# Designing a nanobody against the transporter NrtS

The target is NrtS, a nitrate/nitrite transporter from Kordiimonas: MDKGDHDPSVWELLTARATVRRATRVGLIVGTVLVTINQWEAVSGDAPFDVLKVILTYMVPYCVSSYSAVMAYLEFNKPNTD

The starting binder is a nanobody of 125 residues: DVQLVESGGGLVQPGGSLRLSCAASGRTSDIYAMGWFRQAPGKAREFVVAIFDSGMIVDAVSLEGRFTISRDNAKNTVYLQINSLRPEDTAVYYCASRSAYIDDDSGEYRDERYWGQGTLVTVSS

Predicted complex (target, then binder):
Amino acid sequence: MDKGDHDPSVWELLTARATVRRATRVGLIVGTVLVTINQWEAVSGDAPFDVLKVILTYMVPYCVSSYSAVMAYLEFNKPNTD
Amino acid sequence: DVQLVESGGGLVQPGGSLRLSCAASGRTSDIYAMGWFRQAPGKAREFVVAIFDSGMIVDAVSLEGRFTISRDNAKNTVYLQINSLRPEDTAVYYCASRSAYIDDDSGEYRDERYWGQGTLVTVSS
């Protein structure tokens, strides 16, 4: 792997189709489970949703998945050990 | 050592589809990721897509999701499905794999990438 190869930026890795698809799936699944657990009273109609917490509850797993994609790219493209 | 043999390259028309295969042999049990690069004439080699043992897939944004990677259940063969082929997809496609192991002789940890010979894909109008 030479220095002259085209390396994607972090932006490109975060916006790549596989990254976005997986991060969205993980975010929706994990986020929905956590909102159901942590805001059960709002889900059942006994209380209003805490909108800020709902947003963060979906955003965190999305960001973790996106970070994982960047790390996987770096792992695949790292130099050989000597 | 790991040996990689690509196949499936050839001449296709724009808008067509092609499926590339890469078969690994040798020390295949230590492979934790396999993937594809390509190099167009006169250009730098670029990353296309990779799949890890976990099933995680990483691709390049410039490919617009037209490239789909899959893996044989035996984990020795990966496939690259290329759809909606364009003339700019003309390149030599290389399979690559990464293996991690403890070197029996030195006891040192090794993490190495192996390359195939490449298969030419030509998309002509």

Residues are numbered sequentially along each chain, without an antibody numbering scheme. The site spans helical target residues from Glu12 to Arg22 and from Ser68 to Asn77, plus loops at both ends of the chain. The nanobody's CDR2 lies against the helices, while CDR3 meets the C-terminal tail.

Every structure and outcome here is a computational prediction, and none has been measured. Each trial changes the best design so far, called the parent.

## CDR3 and the target's tail

Trial 1 changes the binder's serine 99 to alanine and glutamate 112 to arginine. Ser99 has no steady contact, and Glu112 rests against the target's Asn80. The modelled interface improves, and both changes are kept. Ala99 makes no steady contact either, while Arg112 stays against Asn80 and adds a hydrogen bond to the target's Thr81 backbone. A positive side chain plausibly suits a tail ending in Asp82, though the two changes are not tested separately.

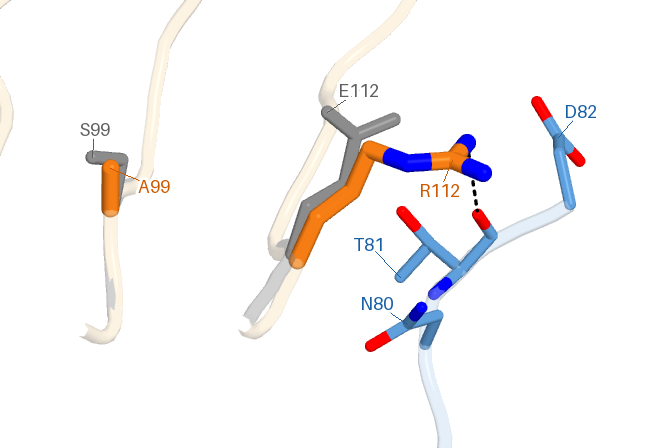
Glutamate 112 to arginine and serine 99 to alanine, with old side chains in gray, new ones in orange and target Asn80, Thr81 and Asp82 in blue. These views use one predicted model apiece and draw its polar contacts as dashes; the text counts only contacts that most of the models share.

## The helical face

Trial 2 changes tyrosine 32 to glycine, alanine 50 to valine and methionine 56 to glutamine. Tyr32 hydrogen-bonds to the target's Glu75, Ala50 touches its Phe76, and Met56 lies across its Arg22, Ser68, Ala69 and Ala72. This variant ranks better and becomes the parent.

Gly32 gives up Glu75, Val50 stays against Phe76, and Gln56 touches Arg22 while hydrogen-bonding to Ser68. The binder's Phe47 and Ala96 lose their hold on Phe76 as neighbouring contacts shift. Valine may fill the space beside that ring more fully, and glutamine may suit its polar neighbours, but the credit is shared.

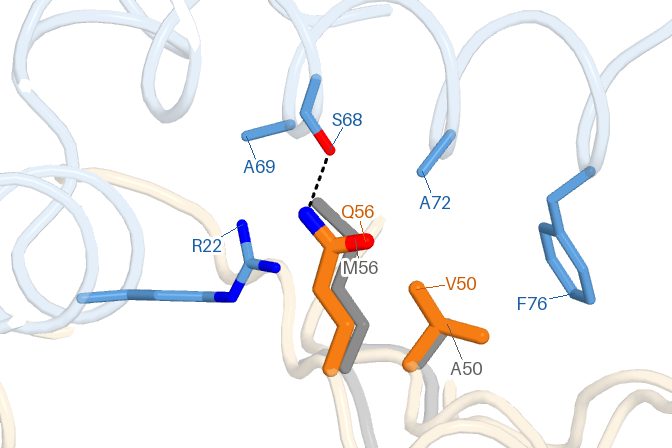
Methionine 56 to glutamine and alanine 50 to valine, with target Arg22, Ser68, Ala69, Ala72 and Phe76.

## The ends of CDR3

In trial 3, alanine 96 becomes methionine and arginine 112 becomes valine. Ala96 only grazes the target's Phe76, and Arg112 leans on its Asn80. The variant comes out far behind in the prediction. It has no reliable placement on the target, so crowding by methionine and the loss of arginine's reach are only possible explanations.

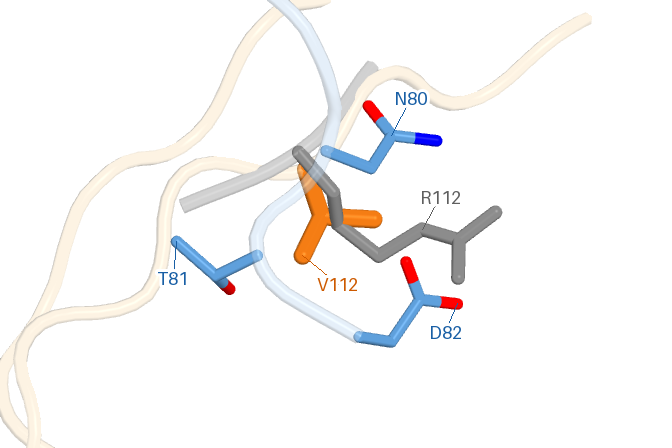
Arginine 112 to valine, laid onto the parent's pose, near target Asn80, Thr81 and Asp82.

Trial 4 changes aspartate 30 to glycine and arginine 113 to glutamine. Asp30 has no steady contact. Arg113 forms a salt bridge with the target's Asp2, touches Phe76 and hydrogen-bonds to Asn77 and, through its backbone, Asn80. The modelled interface improves, and both changes carry forward.

Gln113 loses the salt bridge, keeps the bonds to Asn77 and Asn80, and bonds to the backbones of the target's Met1 and Phe76. An amide can both donate and accept hydrogen bonds, which may suit this meeting of the target's two ends. Gly30 has no steady partner, but an indirect contribution remains possible.

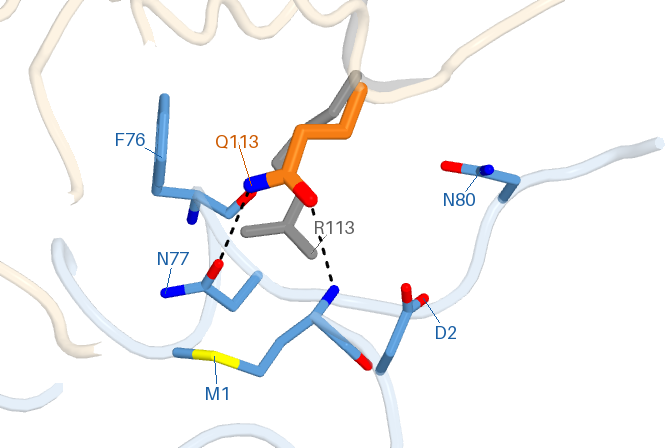
Arginine 113 to glutamine, with target Met1, Asp2, Phe76, Asn77 and Asn80.

## CDR2 against the helices

Trial 5 changes phenylalanine 52 to tyrosine and isoleucine 57 to valine. Phe52 sits against the target's Ala72 and Phe76, and Ile57 against its Ala18. The result ranks far worse. Tyr52 keeps those contacts and adds hydrogen bonds to the backbone of Ala72 and Tyr73, while Val57 still reaches Ala18. These contacts do not explain the drop, although burying a hydroxyl can carry a cost.

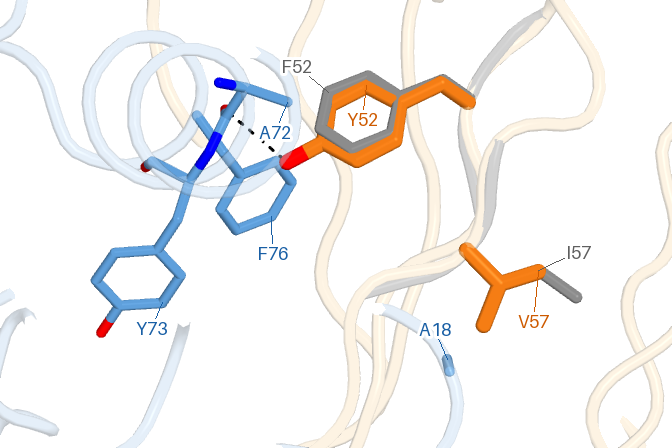
Phenylalanine 52 to tyrosine and isoleucine 57 to valine, with target Ala18, Ala72, Tyr73 and Phe76.

Trial 6 swaps aspartate 59 for threonine and arginine 112 for tyrosine. Asp59 hydrogen-bonds to the target's Ala18 backbone, and in this parent Arg112 touches the target's Asn80 and forms a salt bridge with its Asp82. The modelled interface deteriorates sharply, leaving no dependable pose. Threonine may not reproduce the backbone bond, and tyrosine cannot supply the charge.

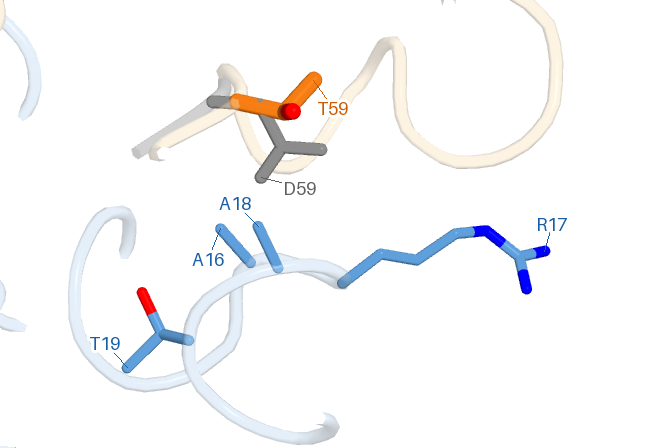
Aspartate 59 to threonine, laid onto the parent's pose, beside target Ala16 to Thr19.

## Polar contacts and their neighbours

Trial 7 pairs arginine 112 to tyrosine with glutamine 113 to threonine, altering the binder's links to the target's Asp82 and to its Met1, Phe76 and Asn77. It ranks far worse, and its position on the target is uncertain. Besides the lost charge, threonine is probably too short to span glutamine's partners.

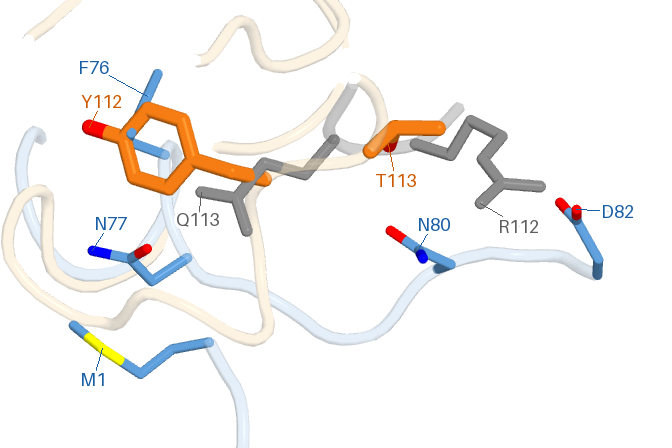
Glutamine 113 to threonine and arginine 112 to tyrosine, laid onto the parent's pose, with target Met1, Phe76, Asn77, Asn80 and Asp82.

Trial 8 changes aspartate 59 to phenylalanine and tyrosine 109 to arginine. Asp59 bonds to the target's Ala18 backbone, and Tyr109 rests on its Thr81. The prediction puts this variant far behind, without settling on a pose. Phenylalanine's ring cannot replace aspartate's hydrogen bond, so losing that bond could matter here as in trial 6.

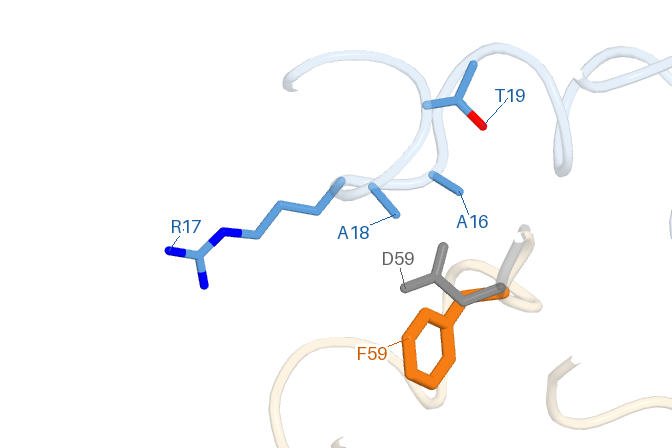
Aspartate 59 to phenylalanine, beside target Ala16 to Thr19.

In trial 9, phenylalanine 52 becomes tyrosine, isoleucine 57 tryptophan and arginine 110 tyrosine. The first two contact the target's Ala72, Phe76 and Ala18, while Arg110 just brushes its Thr81 and Asp82. The ranking is far worse, with no trustworthy pose. Tyr52 is shared with trial 5, which makes it a suspect, but tryptophan's bulk could also interfere.

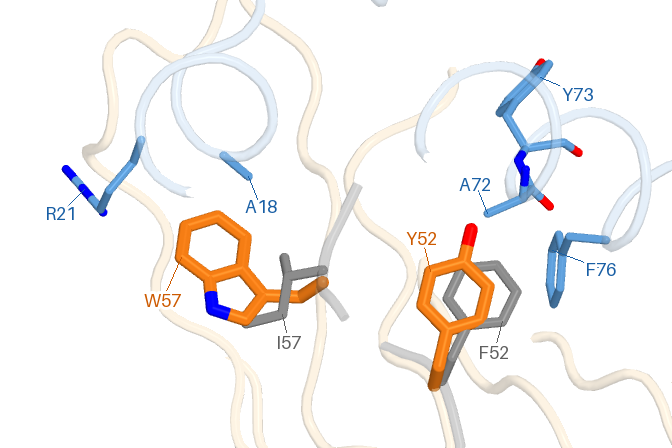
Phenylalanine 52 to tyrosine and isoleucine 57 to tryptophan, laid onto the parent's pose, with target Ala18, Arg21, Ala72, Tyr73 and Phe76.

Trial 10 changes phenylalanine 52 to leucine, glutamine 56 to serine and arginine 112 to proline. The old residues engage the target's Phe76, Ser68 and Asp82, respectively. The modelled interface deteriorates greatly, and no clear placement emerges. Shorter side chains may leave gaps against the helices, while proline removes a charge and constrains the loop.

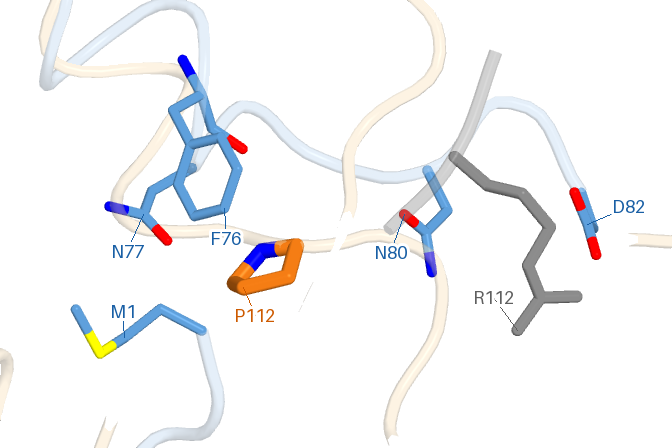
Arginine 112 to proline, laid onto the parent's pose, with target Met1, Phe76, Asn77, Asn80 and Asp82.

Trial 11 replaces serine 97 with proline and aspartate 111 with phenylalanine. Ser97 makes marginal contact with the target's Phe76. Asp111, though close to the target's like-charged Glu75, forms a salt bridge with Lys78 and backbone hydrogen bonds with Thr81. This design comes out far behind in the prediction and cannot be placed reliably. Losing the salt bridge or distorting CDR3 could each be responsible.

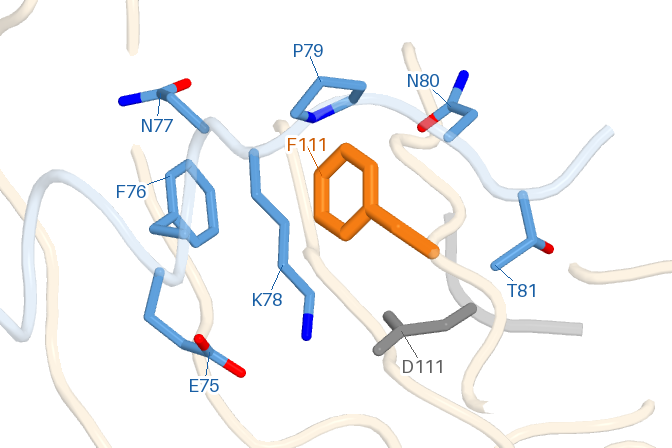
Aspartate 111 to phenylalanine, laid onto the parent's pose, with target Glu75 to Thr81.

## Opposite the target's Arg22

Trial 12 changes glutamine 56 to aspartate and arginine 112 to lysine. Gln56 touches the target's Arg22 and bonds to its Ser68, while Arg112 pairs with its Asp82. The variant ranks far worse. Asp56 gains a salt bridge to Arg22 but loses Ser68. Lys112 keeps only Asn80, and the binder's Tyr109 leaves Thr81. The new bridge apparently cannot offset these losses, and lysine's charge does not preserve arginine's pairing.

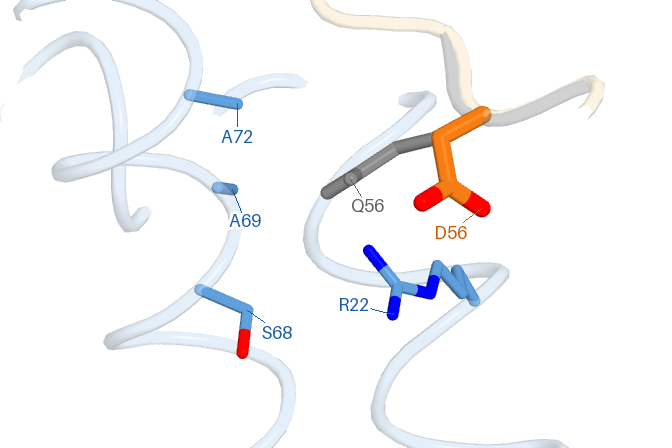
Glutamine 56 to aspartate, with target Arg22, Ser68, Ala69 and Ala72.

Trial 13 turns glutamine 56, the partner of the target's Arg22 and Ser68, into glutamate, and tyrosine 109, which touches its Thr81, into proline. The modelled interface deteriorates markedly. Glu56 keeps both contacts and adds a salt bridge to Arg22, and the binder's Ala96 regains Phe76, but Pro109 hardly reaches Thr81. Proline's effect on the loop may be the cause, though a cost from the new charge cannot be excluded.

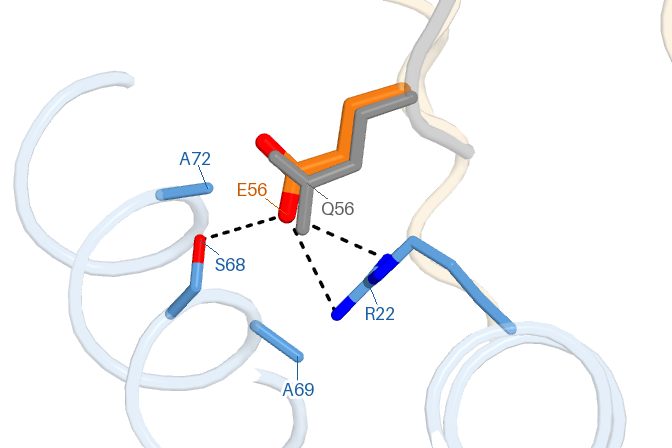
Glutamine 56 to glutamate, with target Arg22, Ser68, Ala69 and Ala72.

Trial 14 changes glutamine 56 to aspartate and arginine 112 to glutamate, again at the contacts with the target's Arg22, Ser68 and Asp82. It ranks far worse and yields no dependable pose. Aspartate missed Ser68 in trial 12, and glutamate may be repelled by Asp82.

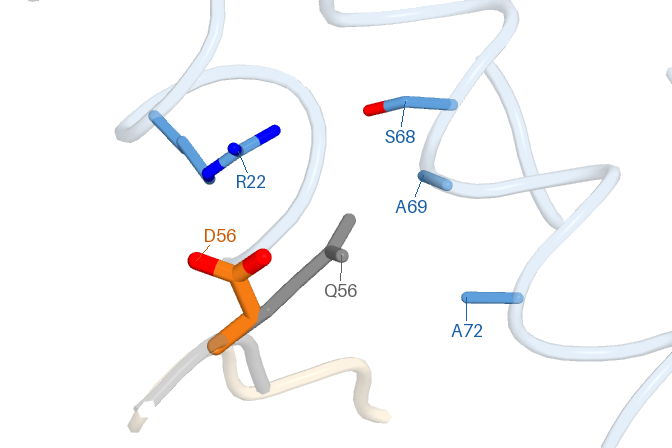
Glutamine 56 to aspartate, laid onto the parent's pose, with target Arg22, Ser68, Ala69 and Ala72.

## Around the target's Phe76

Trial 15 changes arginine 98 to isoleucine and glutamine 113 to valine. Arg98 lies against the target's Phe76 and like-charged Lys78, bonding to their backbones and that of Pro79. Gln113 bonds to Met1, Phe76, Asn77 and Asn80. The variant falls far behind in the prediction, with its placement unresolved. Neither new side chain can form hydrogen bonds, which probably leaves the end of the helix poorly held.

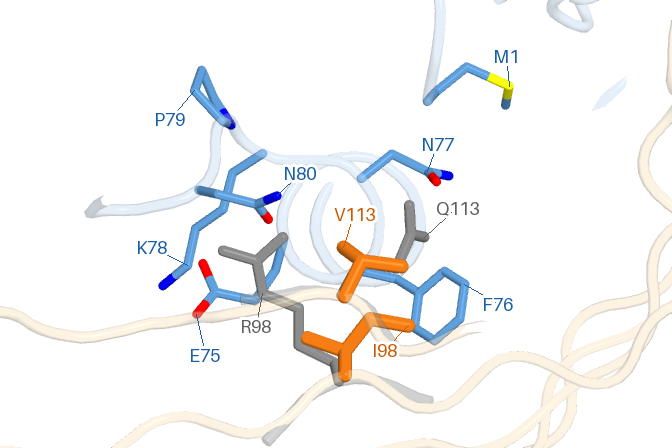
Arginine 98 to isoleucine and glutamine 113 to valine, laid onto the parent's pose, with target Met1 and Glu75 to Asn80.

In trial 16, alanine 33 becomes glutamine, valine 58 tryptophan and glutamine 113 asparagine. Ala33 touches the target's Phe76, Val58 touches its Ala69, and Gln113 links both its ends. The design ranks far worse and lacks a reliable pose. The two larger residues may crowd the helix, while asparagine offers the same amide with less reach.

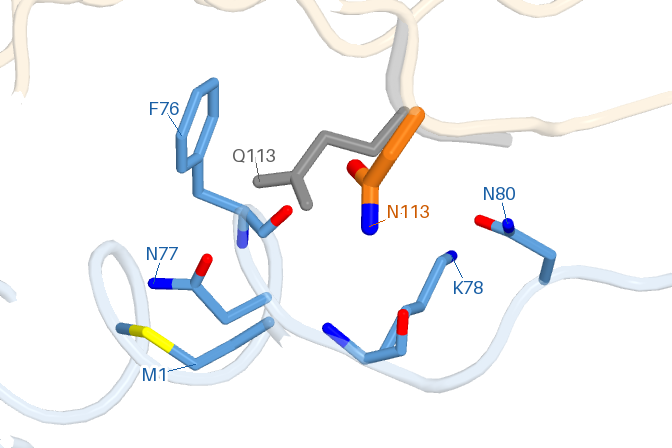
Glutamine 113 to asparagine, laid onto the parent's pose, with target Met1, Phe76, Asn77, Lys78 and Asn80.

Trial 17 changes arginine 98 to tryptophan and aspartate 111 to threonine. Both old residues engage the target's Lys78, by a backbone hydrogen bond and a salt bridge, respectively. The modelled interface deteriorates steeply. The nanobody adopts a different pose, with Trp98 against the target's Thr32, Val33 and Thr36, and Thr111 against its Leu28. Removing the charged pair may release the tail and favor this greasier surface.

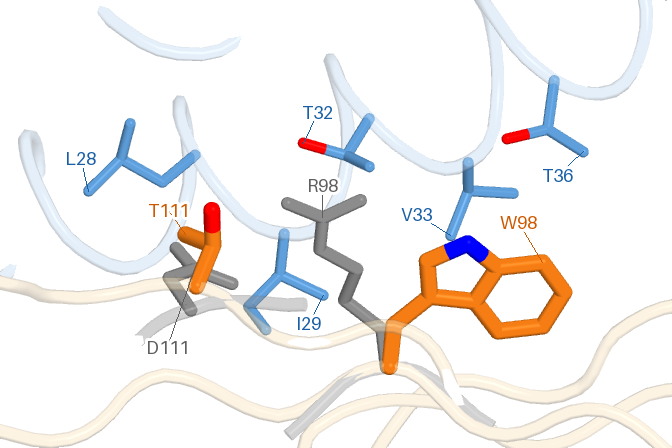
Arginine 98 to tryptophan and aspartate 111 to threonine, with the old binder laid onto the new pose, near target Leu28, Ile29, Thr32, Val33 and Thr36.

## CDR2 and CDR3 together

Trial 18 changes glutamine 56 to methionine and arginine 112 to glutamate, restoring the starting residues at the contacts with the target's Ser68 and Asp82. It ranks far worse, with no convincing pose. Both the side-chain hydrogen bond and the salt bridge become unavailable. Yet the starting design docks with these same residues, so their effect probably depends on the other changes.

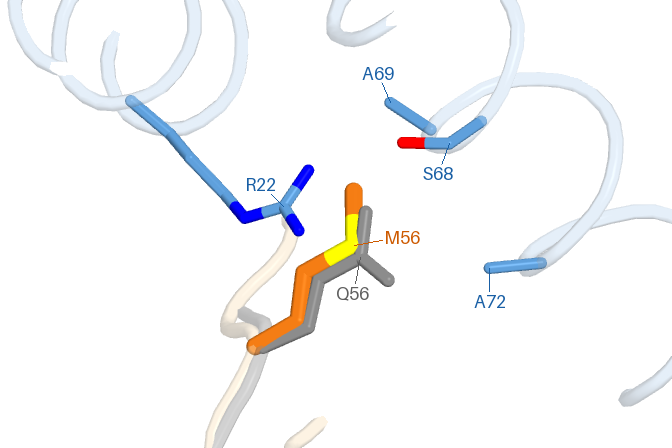
Glutamine 56 to methionine, laid onto the parent's pose, with target Arg22, Ser68, Ala69 and Ala72.

## What this target wants from a binder

The best design comes from trial 4. It ranks far better than the start, with a moderately confident predicted interface, and carries Gly30, Gly32, Val50, Gln56, Ala99, Arg112 and Gln113.

Its sequence is: DVQLVESGGGLVQPGGSLRLSCAASGRTSGIGAMGWFRQAPGKAREFVVVIFDSGQIVDAVSLEGRFTISRDNAKNTVYLQINSLRPEDTAVYYCASRAAYIDDDSGEYRDRQYWGQGTLVTVSS

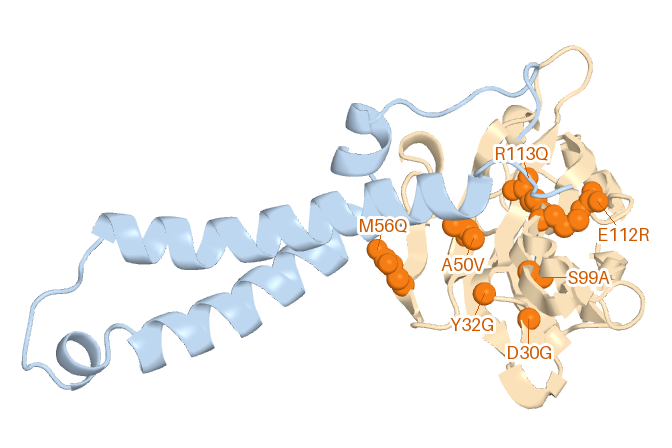
The final complex, with the target in pale blue, the binder in pale orange and side chains that differ from the start as orange spheres.

The predictions favor a nonpolar cradle for the target's Phe76, built from the binder's Ala33, Phe37, Val50 and Phe52. Along the helices, they favor a neutral amide at 56 for the target's Ser68, aliphatic residues at 57 and 58, and aspartate at 59 for the target's Ala18 backbone. The binder's framework contributes too, with Arg45 pairing with the target's Asp2 and Asp5.

At the tail, they favor polar side chains with the right reach. The binder's Arg98 holds the target's backbone, Asp111 pairs with Lys78, Arg112 pairs with Asp82, and Gln113 links Met1 to Phe76 and Asn77, while Tyr109 supports Thr81.

The predictions argue against shortening these polar residues or making them hydrophobic, adding bulk against the helices, and putting proline in CDR3. Extra bonds from Tyr52 or an acid at 56 bring no overall predicted gain in the combinations tried. Because every trial combines changes, these preferences are better supported as a pattern than at any single position.